Substitutions in a minibinder against a DUF4286 family protein

The target was a DUF4286 family protein from Novosphingobium sp.

Target sequence: MAKYVMVVPTAPTRGQDDDYNAWYDNVHVGEVCSIPGINSCRRFEAAPDSSPNDPPSPYLAIYEIETDDVDSVVAELSRQAGAGEMNMSPALDLEQARMWVYRQR

Starting binder sequence: SLFRAFLETLDEPQAYIRALYFMGQVASAKKRAVESQNLGEEEKRRRIEEIRKKNQKIYDYIMRKLEEVKRRKAQ

Predicted structure:
């Protein structure tokens, strides 16, 4: 098995920070981490005053993944989210959401 | 449909991915509406399954278009 991180900068829909954070913390992390291979998540707020480059988003989620097939893990996440099996809050601003996958050396 | 015609205008993989997640947000809103109705549990399950099936078809369509765009950009 190999280890990865999935790096997910996101932002709330304007004016919906409280709903966005409550949903992300209480619902979304648990649903994503229920996918086999996604073991944990840590969430962060941007620290722009301490950042030499502008952060890409006000919030960041980093998921730890361990799998023999990372493409299947990412595909299952996209399927559950897009096919209506996850609770996808309107407080998530999809225009600002990005996702990167990095393999641990 | 007008939504499918709109999808045909997209030529960026990220735009298809955003459309996919947007359909997830729509499905979630529809499920919450069903759950709030004064219906029996069996009828709620039936309607929620219908939403899931409809969304799965849209998901499959979006994924096919995304794969087509990826192939064109790889050439």
């Amino acid at each position: 098995m190999a280890k990865y991180v999935m790096v997910v900068p996101t932002a709330p829909t304007r004016g919906q920070d409280d709903d966005y954070n409550a949903w992300y913390d209480n619902v979304h992390v648990g649903e994503v981490c229920s996918i086999p291979g996604i073991n944990s998540c840590r969430r962060f707020e941007a620290a722009p005053d301490s950042s030499p480059n502008d952060p890409p988003s006000p919030y960041l989620a980093i998921y730890e993944i361990e799998t023999d097939d990372v493409d299947s893990v990412v595909a299952e996440l996209s399927r559950q989210a897009g096919a209506g099996e996850m609770n996808m809050s309107p407080a998530l601003d999809l225009e600002q959401a990005r996702m990167w996958v990095y393999r641990q050396r | 449909s007008l939504f499918r015609a709109f999808l045909e205008t997209l030529d960026e993989p990220q735009a298809y991915i955003r459309a996919l997640y947007f359909m997830g947000q729509v499905a979630s809103a529809k499920k919450r509406a069903v759950e709030s109705q004064n219906l029996g549990e069996e009828e709620k399950r039936r309607r929620i399954e219908e939403i899931r099936k409809k969304n799965q078809k849209i998901y499959d369509y979006i994924m096919r278009k995304l794969e087509e765009v990826k192939r064109r950009k790889a050439q």

All structures and binding effects described here, however plausible, were computed rather than measured.

1. The starting binder, the first template, received Y to E at position 21, F to Y at 22 and R to I at 32, all in helix 2. Y21 had rested against target A81, M88 and L94, while F22 grazed target L94 and R32 target N87 and P90. The variant was predicted to bind far more loosely. No reliable pose emerged, perhaps because a charge replaced a ring on a hydrophobic patch.

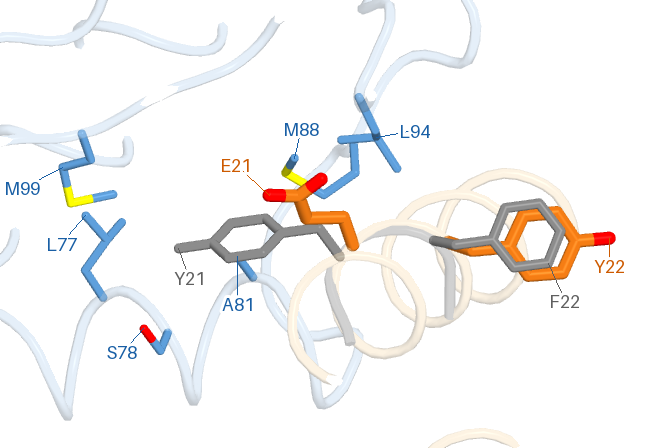
Positions 21 (Y to E) and 22 (F to Y) near target A81, M88 and L94, overlaid on the template's pose, with old side chains gray, new ones orange and target residues blue. These views use one predicted model apiece and draw its polar contacts as dashes; the description keeps to bonds found in a majority of the models.

2. Next came L to V at position 20 and M to L at 23. L20 had lain against target G82, which M23 only brushed. Predicted affinity was greatly raised. V20 met target S78, L23 covered G82, and binder F22 settled onto target L94. Glycine leaves its backbone exposed, and the new pair probably fitted that shallow surface better. This became the template.

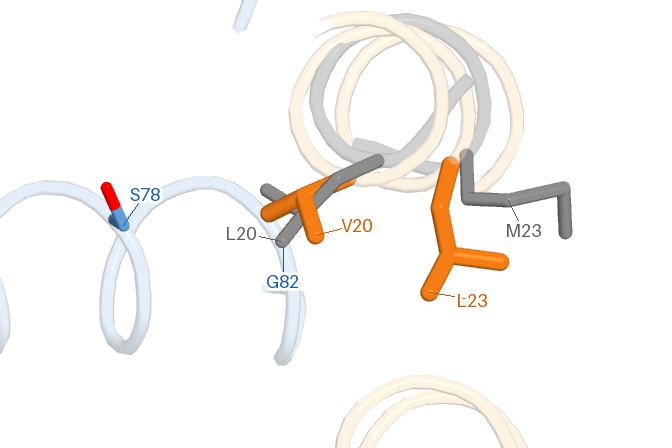
Positions 20 (L to V) and 23 (M to L) beside target S78 and G82.

3. This trial combined Q to E at position 25, K to I at 31 and R to Y at 52. Q25 had hydrogen-bonded to the backbone of target S89 and L92, K31 to that of target G84, and R52 had skimmed target A83 and G84. In predicted binding, it was a large step backward. Y52 lay against G84, but all those hydrogen bonds vanished. Glutamate, unlike glutamine, cannot donate to a backbone carbonyl, a likely contributor.

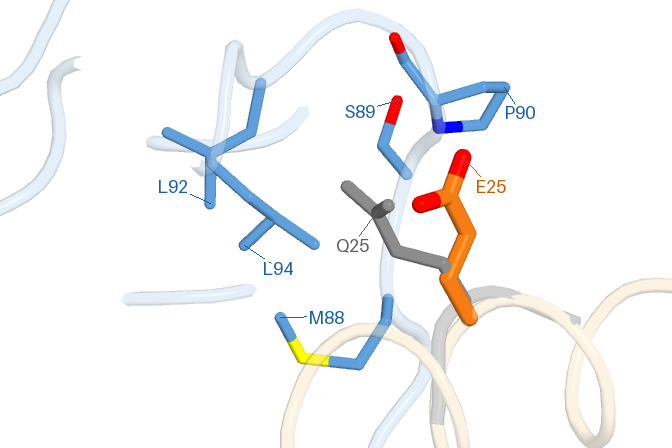
Q to E at position 25, with target S89, P90 and L92.

4. The substitutions were L to F at position 23, which covered target G82, and R to F at 52, at the edge of target A83 and G84. According to the prediction, the variant bound far worse than the template. It had no dependable pose; two rigid rings may have crowded this flat stretch.

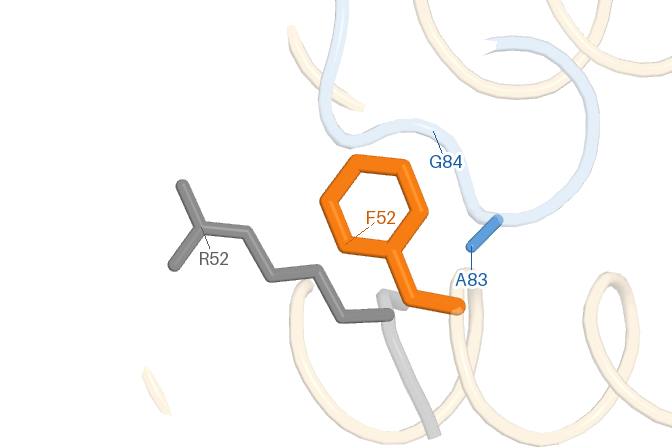
R to F at position 52, near target A83 and G84.

5. Helix 3 received K to R at position 53, N to S at 55 and Q to L at 56. K53 had no lasting contact, N55 bonded to the backbone of target G82 and touched A83, and Q56 grazed target R79 and A83. Computed affinity turned out higher. R53 stayed free and S55 lacked the hydrogen bond, but S55 and L56 both pressed on A83, whose methyl group plausibly suited leucine. All three were carried forward.

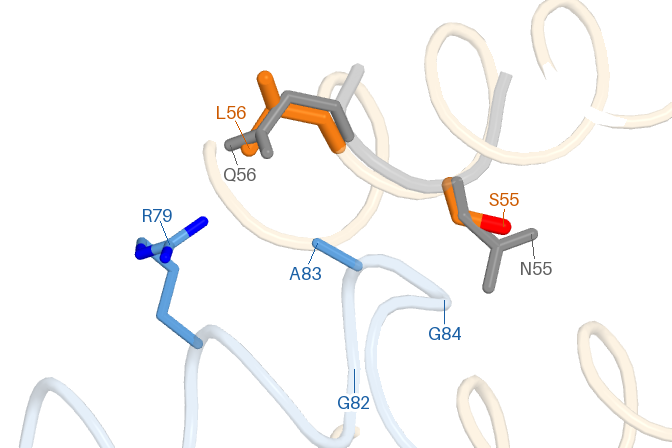
Positions 55 (N to S) and 56 (Q to L) near target G82 and A83.

6. The next variant carried F to E at position 22, L to P at 23 and L to M at 56, where the old residues met target L94, G82 and A83, respectively. It was expected to bind far more loosely. M56 retained its contact, but E22 and P23 scarcely reached theirs. Despite new hydrogen bonds elsewhere, lost hydrophobic cover and a proline within helix 2 were probably costly.

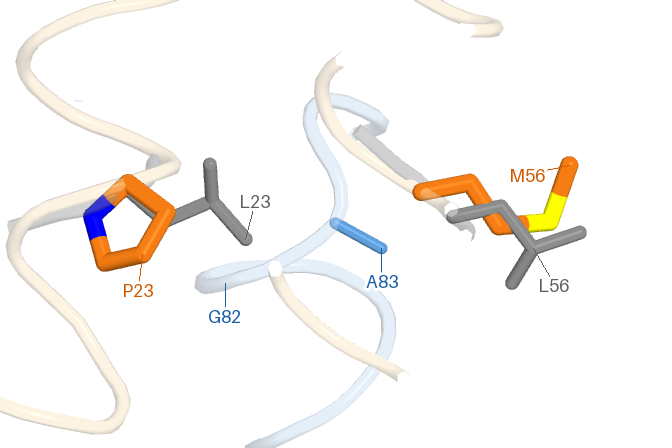
Positions 56 (L to M) and 23 (L to P) beside target G82 and A83.

7. Here the substitutions were E to T at position 12, in a loop, Q to E at 14 and K to I at 31. Only K31 had held a steady contact, its bond to target G84. Predicted affinity was raised. I31 lay against G84, and E14 just reached target R98, possibly adding charge attraction. Binder Y21 gained target M99, and binder S55 bonded to the backbone of target G82. This became the template, suggesting that I31 alone had not caused the loss in trial 3.

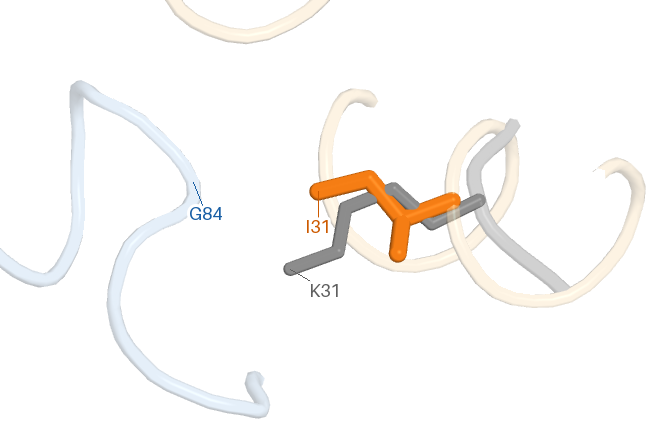
K to I at position 31, beside target G84.

8. Three residues without steady target contacts were replaced: I to M at position 17, Y to M at 61 and K to M at 73. For predicted binding, this was neither a gain nor a loss. M17 brushed target S78. Binder Y59 gained a hydrogen bond to S78 while binder Y21 lost target M99, perhaps an even exchange. The template was retained.

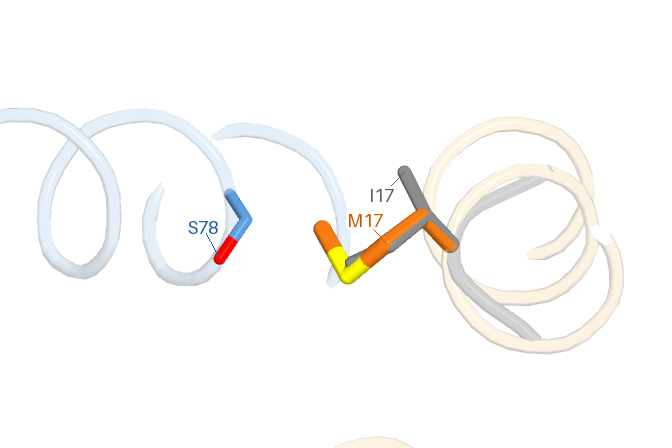
I to M at position 17, near target S78.

9. This trial made S to M at position 28, R to S at 52 and Y to H at 59. In the template, S28 bonded to the backbone of target M86 and M88, R52 bonded to that of target G84, and Y59 lay on target S78 and R79. The prediction was for far worse binding. The pose shifted, with M28 reaching target A81, M88 and L94, and binder R18 losing L94. Methionine probably could not replace the small hydroxyl anchor.

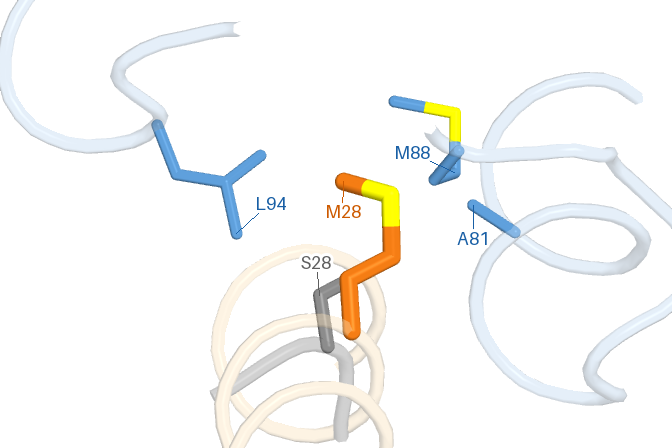
S to M at position 28 near target A81, M88 and L94, with the old binder overlaid on the new pose.

10. Next were E to K at position 14, Y to L at 21 and R to Q at 52. E14 had grazed target R98, Y21 had spanned target A81, L94 and M99, and R52 had held target G84. Computed affinity came out far lower. No trustworthy pose was found. Leucine may have underfilled the patch, and lysine may have repelled R98.

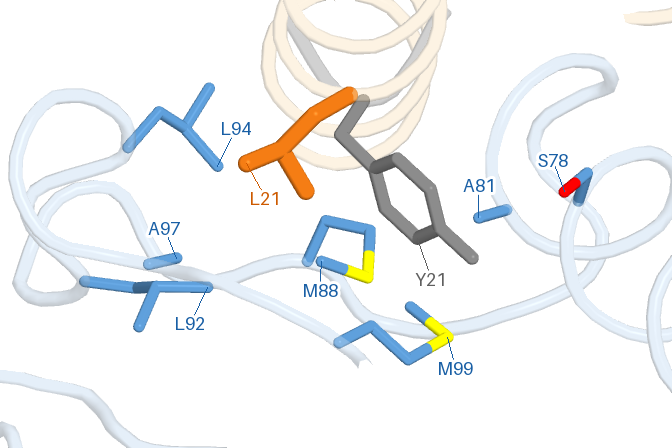
Y to L at position 21 near target A81, L94 and M99, overlaid on the template's pose.

11. The binder received V to M at position 20, A to V at 27 and Y to H at 59. V20 and Y59 had shared target S78, and A27 had skimmed target G84. Binding was predicted to be far looser. V27 pressed on G84 and H59 bonded to S78, but M20 scarcely touched it, and binder Y21 lost target A81 and M99. Added bulk may have unseated helix 2.

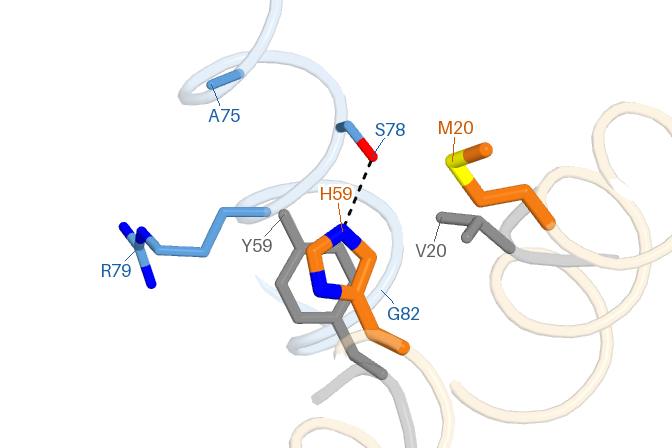
Positions 59 (Y to H) and 20 (V to M) near target S78 and R79.

12. This trial joined F to Y at position 22, L to Q at 23 and Q to D at 25. F22 had covered target L94, L23 had covered target G82, and Q25 had bonded to target S89 and L92. Expected affinity was greatly lowered. In a shifted pose, Y22 bonded to the L92 backbone, but Q23 left G82 and D25 rested only on target P90. As in trial 3, an acid apparently could not stand in for the amide.

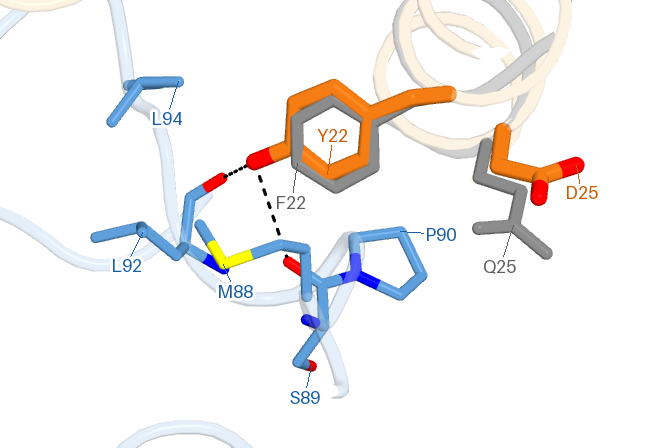
Positions 25 (Q to D) and 22 (F to Y) near target P90, L92 and L94, with the old binder overlaid on the new pose.

13. The substitutions were G to I at position 24, S to T at 55 and L to D at 56. G24 had lightly touched target A81, G82 and M88, while S55 bonded to G82 and, with L56, covered target A83. In modelled binding, this was a large step backward. No reliable pose remained, possibly because isoleucine needed room that the close approach at G24 did not allow.

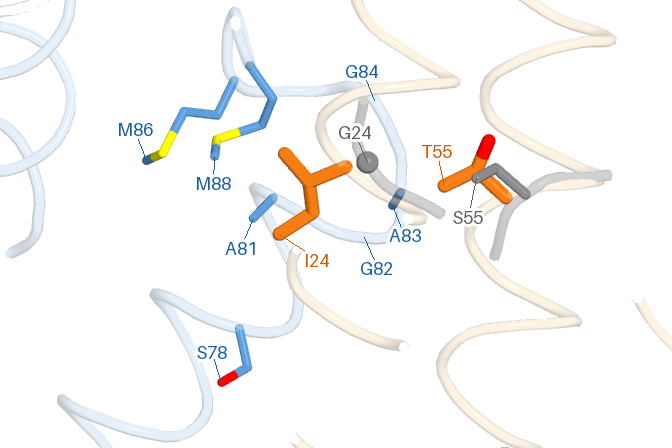
Positions 24 (G to I) and 55 (S to T) near target A81, G82 and A83, overlaid on the template's pose.

14. Next came F to W at position 22, R to M at 52 and Y to H at 59, replacing residues on target L94, G84 and the S78–R79 pair, respectively. According to the prediction, the variant bound far worse. Without a dependable pose, contacts could not explain the result.

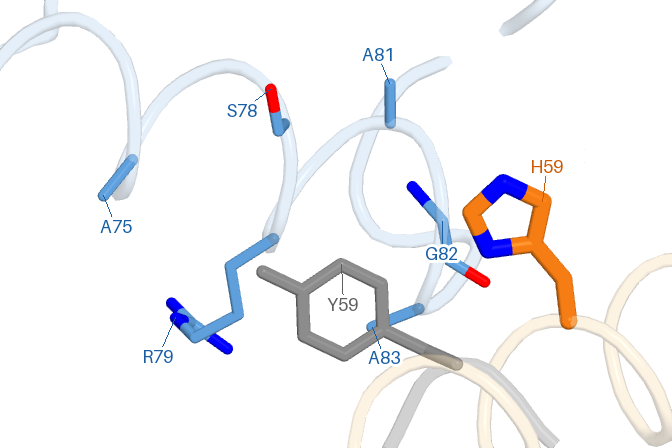
Y to H at position 59, near target S78 and R79.

15. This trial paired I to M at position 17 with S to A at 36, neither old residue having a lasting target contact. Predicted affinity turned out essentially unchanged. M17 again brushed target S78, and the exchange seen in trial 8 recurred, which pointed to M17 as its source. The template stayed.

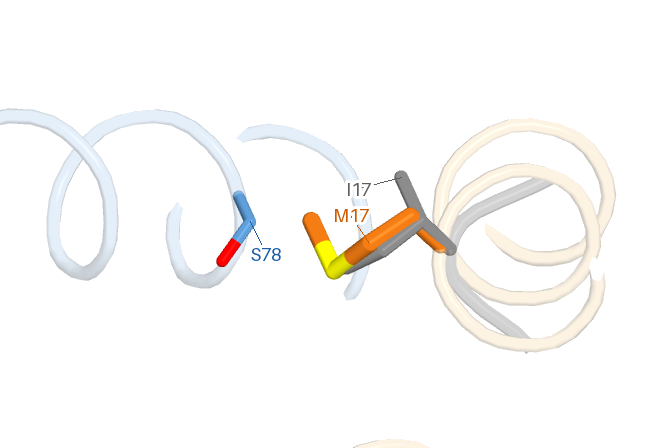
I to M at position 17, beside target S78.

16. The variant carried E to D at position 14, I to L at 31 and R to T at 32. I31 had rested on target G84, while E14 grazed target R98 and R32 target N87, M88 and P90. It was predicted to bind more loosely than the template. L31 kept G84, but the shorter D14 and T32 lost touch, and binder S55 lost its bond to target G82. Reach at the margins may have mattered.

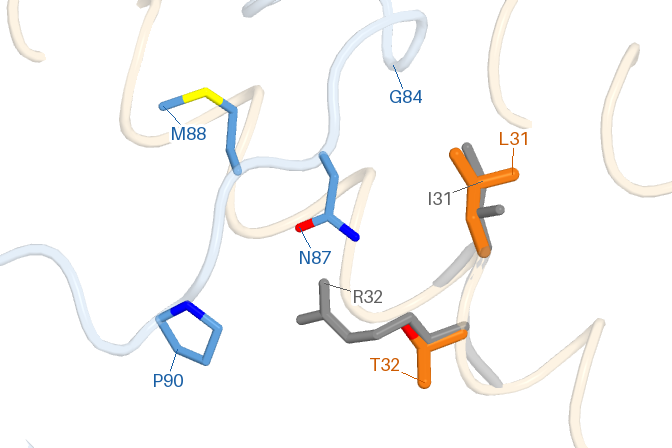
Positions 31 (I to L) and 32 (R to T) near target G84, N87 and P90.

17. Here the substitutions were R to K at position 18, Y to W at 21 and S to R at 55. R18 had bonded to the backbone of target L94, Y21 had spanned target A81, L94 and M99, and S55 had bonded to target G82. Predicted affinity was lowered. K18 bonded to the backbone of target L94 and E95, but W21 traded A81 and M99 for target M88 and A97, and R55 lacked the G82 bond. The larger residues perhaps fitted less closely.

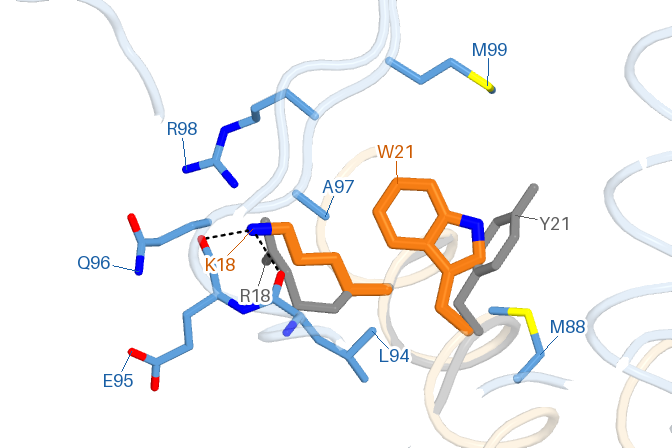
Positions 21 (Y to W) and 18 (R to K) near target L94, E95 and A97.

18. This trial made S to W at position 28, R to N at 52 and L to F at 56. S28 had anchored the backbone of target M86 and M88, R52 had held target G84, and L56 had covered target A83. For predicted binding, it was a large step backward. No credible pose formed; tryptophan was probably too large for the serine's place.

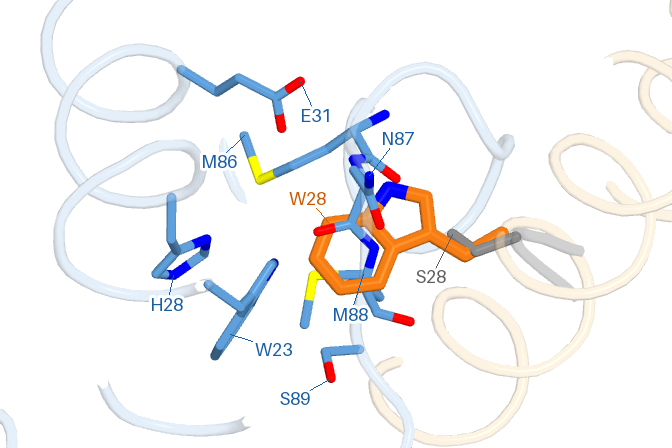
S to W at position 28 near target M86, N87 and M88, overlaid on the template's pose.

19. The substitutions were V to Q at position 20, which lay on target S78, and S to M at 55, which bonded to target G82 and touched A83. The variant was predicted to bind far worse. Q20 and M55 still met S78 and A83, but the G82 bond disappeared and binder Y21 lost target A81 and M99. Longer side chains may have disturbed the seating of both helices.

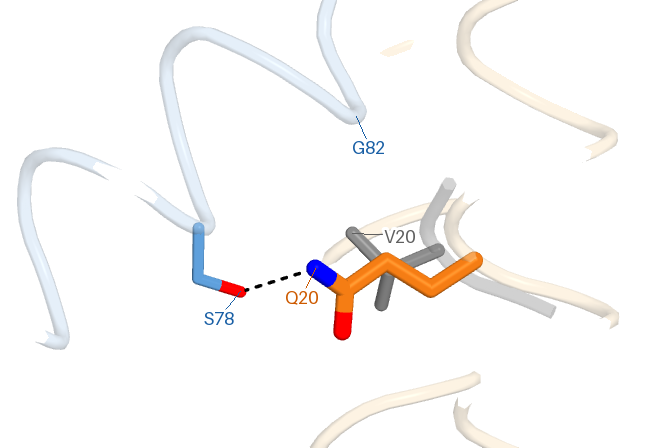
V to Q at position 20, near target S78 and G82.

The best design was the template from trial 7, incorporating trials 2 and 5. It had a confidently modelled interface and was predicted to bind far better than the start.

Final binder sequence: SLFRAFLETLDTPEAYIRAVYFLGQVASAKIRAVESQNLGEEEKRRRIEEIRRKSLKIYDYIMRKLEEVKRRKAQ

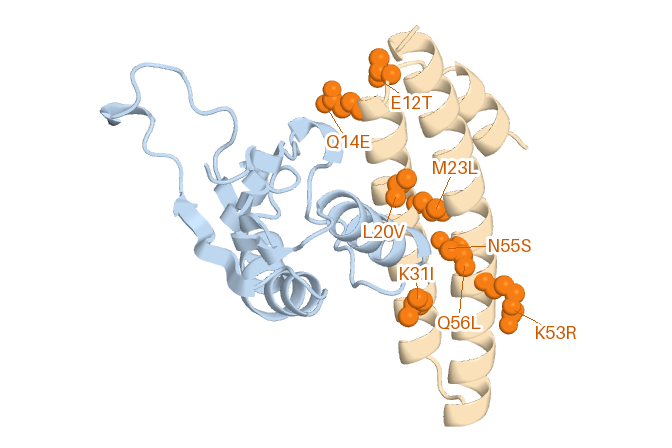
The final complex, with the target pale blue, the binder pale orange and side chains that differ from the start shown as orange spheres.

Because substitutions came in groups, individual preferences remained inferences. The predictions favored aromatic binder residues, Y21 and F22, on the hydrophobic patch around target L94, and hydrogen bonds to the target backbone from binder R18, Q25, S28, R52 and S55. Along target S78 to G84, they favored a close fit from binder V20, L23, I31 and L56, with Y59 alongside and only glycine at 24. They disfavored acids at binder positions 21, 22 and 25, proline at 23, long or bulky side chains at 20, 24, 28 and 55, and every variant that replaced R52 or Y59.